# Residue swaps in a minibinder against FliJ

The target is the flagellar protein FliJ from Gammaproteobacteria.

Target sequence: MKKPSKIWKEFSQIISIIDIGIGKQQRKLIKLNKQKELLINNINEFSLEIEHQQEKLKFLVIGKEQEAIKLFFKRKDNLKSHIESLFFDASLVQNELENLNVEIKKTEAEKLRLEKRKDILEELKKQII

Starting binder sequence: MRERGFSRREVRRVERAFRRLYRRFGAELDEGGLLTPRRREAFVNIVEALERTDDPEDRRRLLRQLARPLRFLAFGMGEDFKRAVAPLLRRIE

Structure prediction before any mutation:
Amino acid sequence: MKKPSKIWKEFSQIISIIDIGIGKQQRKLIKLNKQKELLINNINEFSLEIEHQQEKLKFLVIGKEQEAIKLFFKRKDNLKSHIESLFFDASLVQNELENLNVEIKKTEAEKLRLEKRKDILEELKKQII
Amino acid sequence: MRERGFSRREVRRVERAFRRLYRRFGAELDEGGLLTPRRREAFVNIVEALERTDDPEDRRRLLRQLARPLRFLAFGMGEDFKRAVAPLLRRIE
């Protein structure tokens, strides 16, 4: 085993700091991917609820009671409005998912950058003594 | 689909068109309950993010994020709103 030089020890210290940074990026990725799963589940819940309300609208019937025609159109308008509201809110969650995917890509790129820098410093360290 | 760069000038045009749209139709939007305070804040947050970014890819993403809910809002509105919003949506897409 070779006796380490002062420069060799300095590179080892820098590499250790980079390893801490890589770990930070990895932990951040774990948190972001958990959040992504929650957003995807939320979108799926919107899709199921939209389908449910669309079926309600499709099978809505006019009764025989007094003012049945007025009640039918009121319910129809309420269902349409509710479905439009669900689509609107789902579009906002889709926006959040897109922003989260951008953050995931940025975090992955930073982790890769640190890993490449570590590899370069490890190779340079081999050339010292 | 062709890649587009959005300049600050183009972003300002879209922001002005969006503000004109709200001024013209704000009472109708409020009366229908279609633009709740929380939904209004979502649009404000997108516009503020557009003002802060210099990255063309972020601009393109944020402009799509403005257009997407605006399309669904238009389904609940009358023909005057649909006609007024169409040029804004075409600028983004």

All structures and binding effects described here are predicted by computation rather than measured in a laboratory.

## Q65H

The predicted binding call for Q65H against FliJ is a large loss. Gln65, on binder helix 3, lies against target Asn95 and hydrogen-bonds to Asn95, Glu98 and Asn99. With histidine, the candidate cannot be placed reliably on the target. A rigid ring probably cannot reproduce the bonding geometry of the flexible amide. The starting design remains the running best.

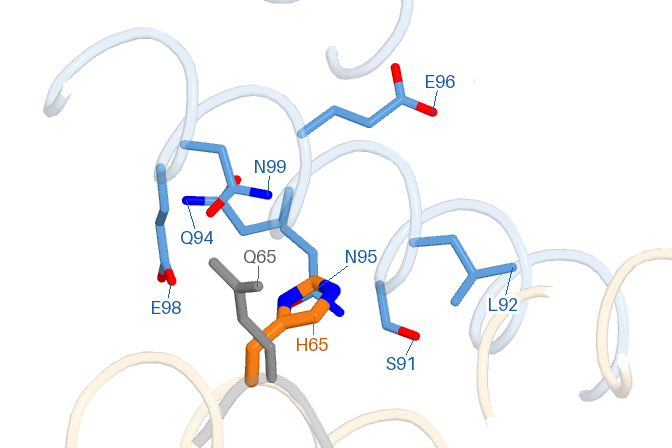
Q65H laid onto the earlier pose, with the old side chain gray, the new one orange and target residues, including Asn95, Glu98 and Asn99, blue. Here and below, any dashes link polar atoms that lie close in one sampled model; the text goes by what most predictions agree on, which may be fewer bonds.

## R61K

If R61K is applied to the binder, binding is expected to drop sharply. Arg61, also on helix 3, rests against target Glu98 and Val102 and hydrogen-bonds to Asn99. Lysine keeps the charge but yields no dependable binding mode, suggesting that arginine's reach or flat guanidinium group matters. The swap is dropped.

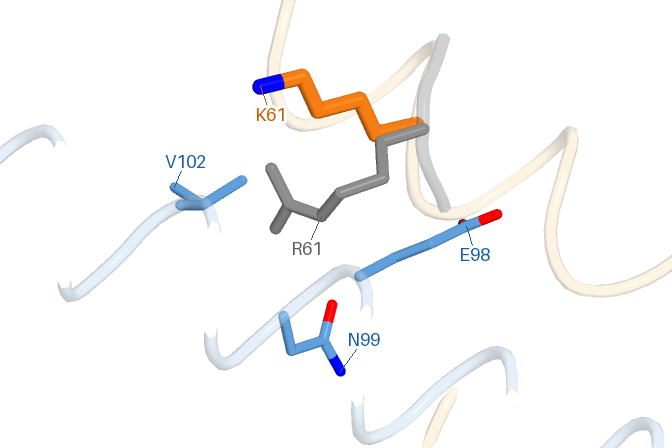
R61K laid onto the earlier pose, beside target Glu98, Asn99 and Val102.

## F75R

Against FliJ, F75R is computed to be favorable. Phe75 on binder helix 3 only grazes target Glu84, and arginine makes no lasting contact. Elsewhere, binder loop residue Asp55 gains a salt bridge to target Lys106, while the binder loses Phe43's packing on Phe88, Arg68's on Ser91 and the bond from Gln65's backbone to Asn95. These contacts do not clearly explain the gain, though a charged side chain may suit this peripheral position. The candidate becomes the running best.

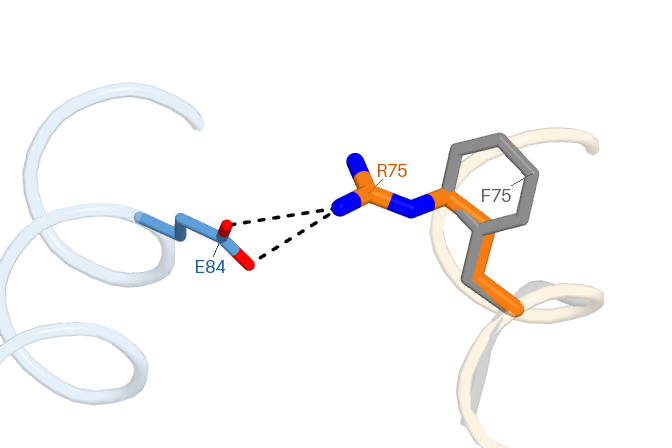
F75R near target Glu84, with the old binder laid onto the new pose.

## A42L

The modelled call for A42L is a loss of binding. Ala42 on binder helix 2 sits against target Leu92. Leucine keeps that contact and reaches Glu96, and binder Phe72 now meets target Glu84, but binder Asp55 loses its bridge to Lys106. The extra bulk may disturb how the helices settle together, so added contact need not help. Ala42 stays.

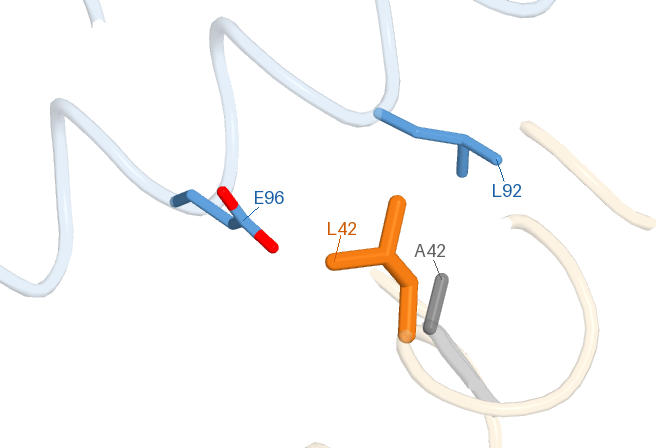
A42L beside target Leu92 and Glu96.

## R61D and R75Y

If R61D and R75Y are applied together, predicted binding falls steeply. No credible complex emerges. Binder Arg75 has no stable contact to lose, whereas aspartate at 61 puts a short, negative side chain near target Glu98. That makes R61D the likelier cause, although the pair does not isolate it. Neither swap is kept.

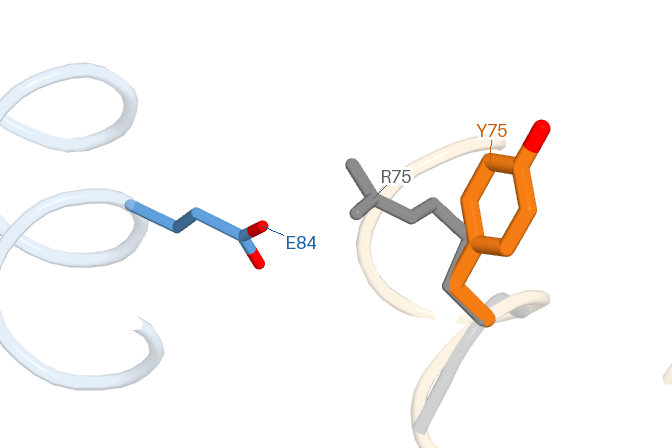
R75Y laid onto the earlier pose, near target Glu84.

## R39H and F72M

The pairing of R39H with F72M is predicted to be unfavorable. Arg39 on binder helix 2 hydrogen-bonds to target Ser85, lies across Phe88 and Leu92 and forms a salt bridge with Asp89. Histidine offers only Phe88 packing and a hydrogen bond to Asp89. On binder helix 3, Met72 keeps target Phe88 and adds Phe87.

The binder shifts, gaining contacts that include a bridge from its Arg38 to Asp89, but its Asp55 and Asp58 both part from target Lys106. Weaker charge pairing overall may explain the result. The running best is unchanged.

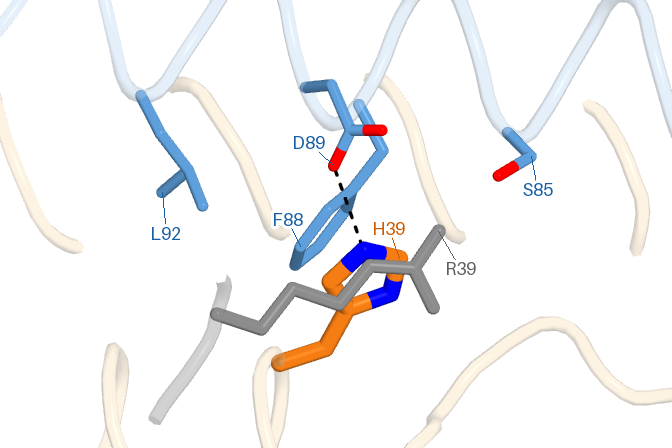
R39H among target Ser85, Phe88, Asp89 and Leu92.

## R61I

The computed binding call for R61I is a large loss. The binder's placement becomes uncertain. Isoleucine could in principle suit target Val102, but its side chain cannot hydrogen-bond to Asn99 or complement Glu98, so hydrophobicity alone seems insufficient. Arg61 is retained.

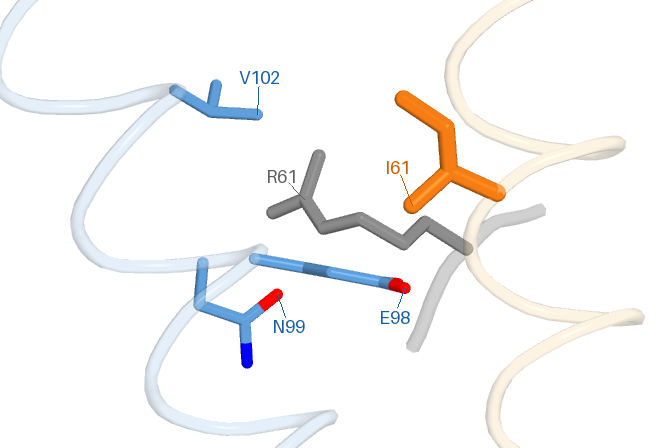
R61I beside target Glu98, Asn99 and Val102.

## R39M and Q65H

With R39M and Q65H applied, binding is expected to go far down. The candidate finds no convincing fit and is discarded. Methionine cannot form binder Arg39's salt bridge with target Asp89, but Q65H is already very damaging alone, so the cost of R39M is unknown.

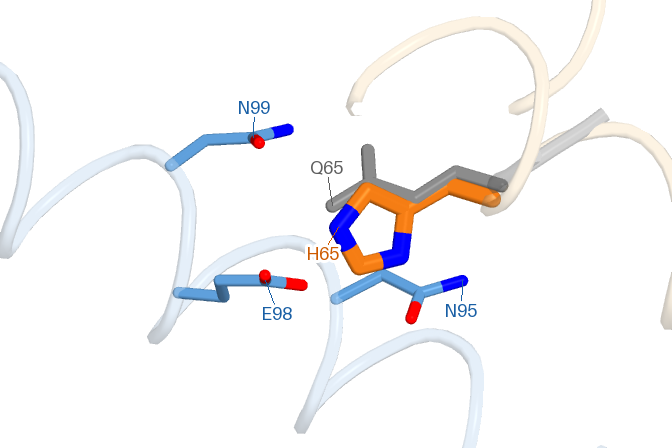
Q65H laid onto the earlier pose, facing target Asn95, Glu98 and Asn99.

## D58P and R61E

Against FliJ, D58P with R61E is modelled as strongly unfavorable. No bound arrangement can be trusted. Proline removes the charge that binder Asp58 pairs with target Lys106 and may distort helix 3, while glutamate at 61 may repel target Glu98. Either could be responsible, and both are dropped.

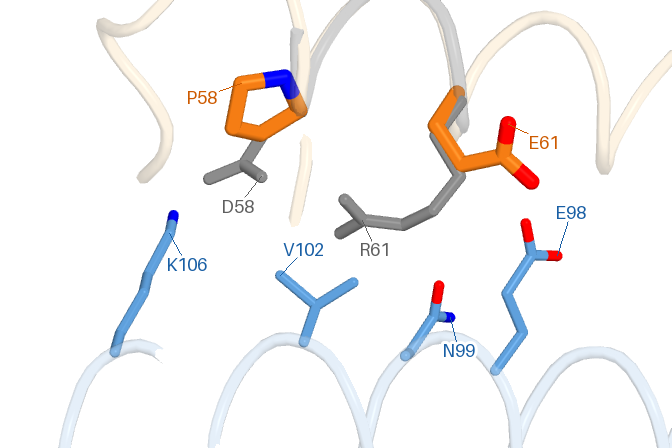
R61E and D58P laid onto the earlier pose, near target Glu98, Asn99, Val102 and Lys106.

## D58L and R68K

The predicted call for D58L with R68K is a large loss of binding. Leucine gives up the salt bridge to target Lys106, and lysine at 68 on binder helix 3 merely trades a glancing contact with Ser91 for one with Phe88. Binder Phe72 picks up target Glu84, but binder Gln65 loses its bond to the Asn95 backbone. The missing polar links are a plausible cause, though neither swap is tested alone. The running best stands.

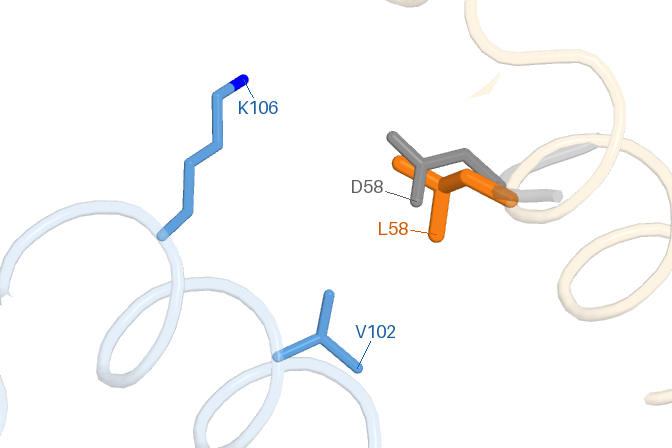
D58L near target Val102 and Lys106.

## E41R and P69Q

If E41R and P69Q are applied, binding is predicted to go up. Position 41 on binder helix 2 has no persistent target contact before or after. Pro69 on helix 3 touches target Phe88 and Leu92, and glutamine keeps only Leu92. However, binder Arg38 now rests on Leu92, and binder Phe72 on Phe87 and Ser91. Removing a helical proline may let other residues seat better, although the charge reversal at 41 could also contribute. Both swaps join the running best.

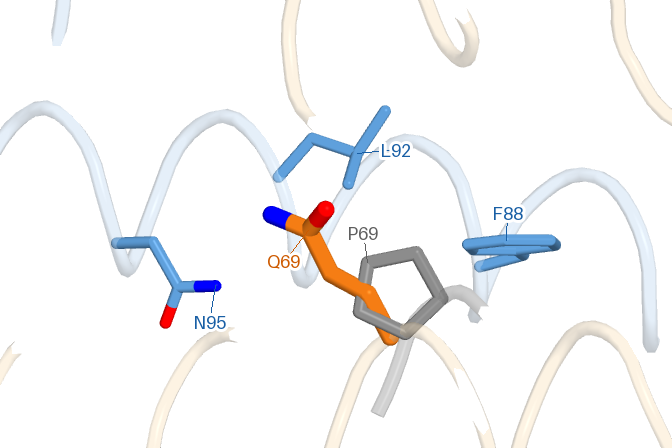
P69Q beside target Phe88, Leu92 and Asn95.

## R64H and Q65H

The combination of R64H and Q65H is computed to be highly unfavorable. Arg64 on binder helix 3 forms a salt bridge with target Glu98, which binder Gln65 also hydrogen-bonds. With both replaced, the complex is poorly defined. Q65H may be enough to account for this, leaving the effect of R64H open. The candidate is set aside.

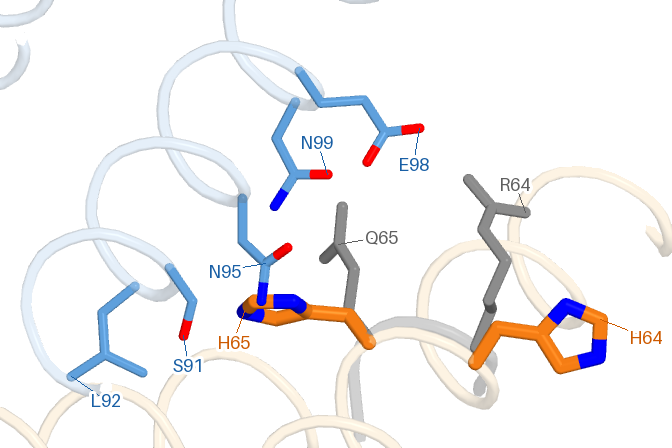
Q65H and R64H laid onto the earlier pose, near target Asn95, Glu98 and Asn99.

## R68Q and F72L

The modelled binding call for R68Q with F72L is a gain. Glutamine preserves the hydrogen bond that binder Arg68 makes to target Asn95 in the running best. Leucine stays against target Phe87 and Phe88 but leaves Ser91, and binder Arg38 adds packing against target Asp89. Smaller side chains may do the same jobs with less crowding, but the contacts change too little to settle the reason. This candidate becomes the running best.

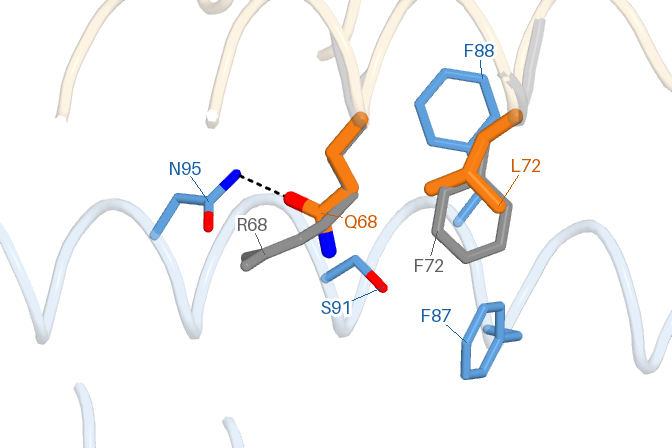
F72L and R68Q beside target Phe87, Phe88, Ser91 and Asn95.

## R61Y and Q65R

Applying R61Y and Q65R sends predicted binding far down. The candidate has no well-supported position on FliJ. Both new side chains can hydrogen-bond, but their shapes probably fit poorly around target Glu98 and Asn99, the partners that binder Arg61 and Gln65 share. Neither swap is carried forward.

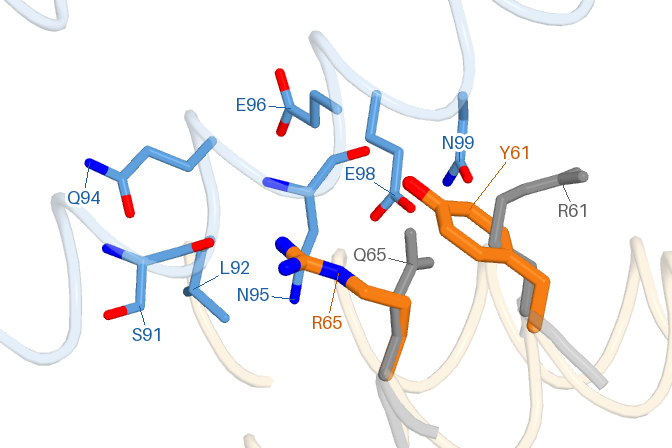
R61Y and Q65R laid onto the earlier pose, near target Asn95, Glu98 and Asn99.

## R38I and R39I

Against FliJ, R38I with R39I is expected to be strongly unfavorable. Both arginines on binder helix 2 form salt bridges with target Asp89 and lean on Leu92, and Arg39 also engages Ser85 and Phe88. With isoleucines, no reliable complex is found. This patch appears to need charge as well as nonpolar contact, so the running best keeps its arginines.

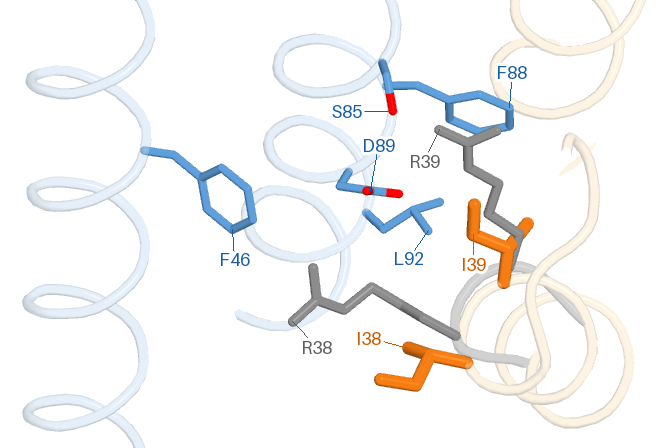
R39I and R38I laid onto the earlier pose, near target Ser85, Phe88, Asp89 and Leu92.

## Q68N and L73R

The computed call for Q68N with L73R is a large loss of binding. Asparagine, one methylene shorter than glutamine, no longer holds target Asn95. Arg73 on binder helix 3 still touches target Phe88, as Leu73 does, but brings a charge to a hydrophobic contact. Either change could be costly, and both are rejected.

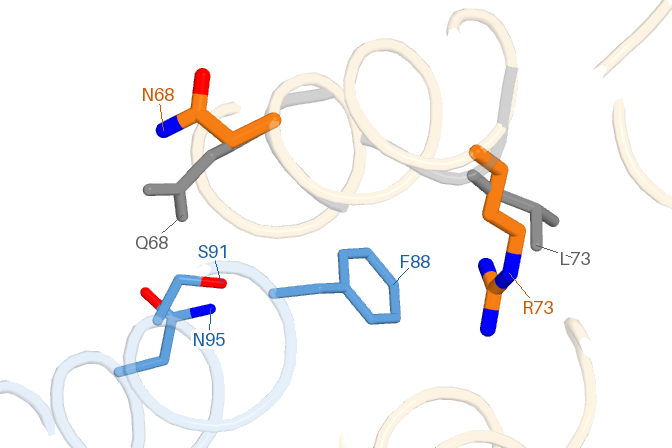
L73R and Q68N beside target Phe88, Ser91 and Asn95.

## The design with E41R, R68Q, P69Q, F72L and F75R

The overall best design carries these five swaps. It is predicted to bind far better than the starting binder, with a confidently modelled interface.

Final binder sequence: MRERGFSRREVRRVERAFRRLYRRFGAELDEGGLLTPRRRRAFVNIVEALERTDDPEDRRRLLRQLAQQLRLLARGMGEDFKRAVAPLLRRIE

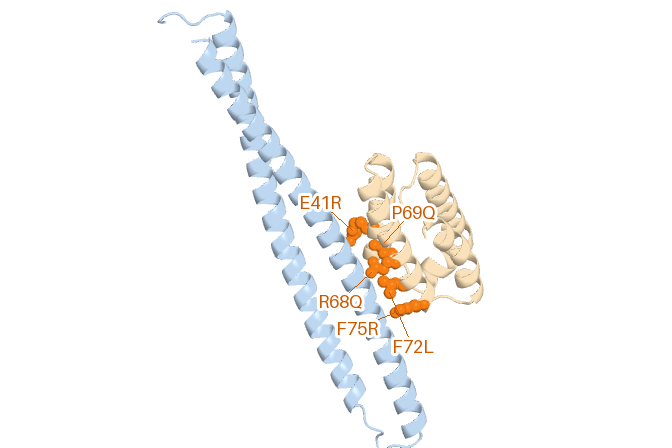
The final complex, with FliJ pale blue, the binder pale orange and side chains that differ from the start as orange spheres.

## What FliJ wants from a binder

The predictions favor a polar center on binder helix 3, with Arg61 and Gln65 facing target Asn95, Glu98, Asn99 and Val102. Every candidate that alters either residue fares far worse, even with lysine at 61. Binder Arg64 and Gln68 extend this network, and the acidic Asp55 and Asp58 pair with target Lys106.

Further along, the favored design sets binder Arg38 and Arg39 against target Asp89, hydrophobic Leu72 and Leu73 against the Phe87 and Phe88 patch, and a small Ala42, along with Gln69, against Leu92. At peripheral position 75, arginine is preferred to phenylalanine. Only binder positions 42, 61, 65 and 75 are tested singly, so the other preferences are less certain.

The predictions argue against replacing binder Arg61 or Gln65 and against leucine's bulk at 42. More tentatively, they disfavor removing the charges that meet target Asp89 and Lys106, shortening binder Gln68, or placing a charge at 73.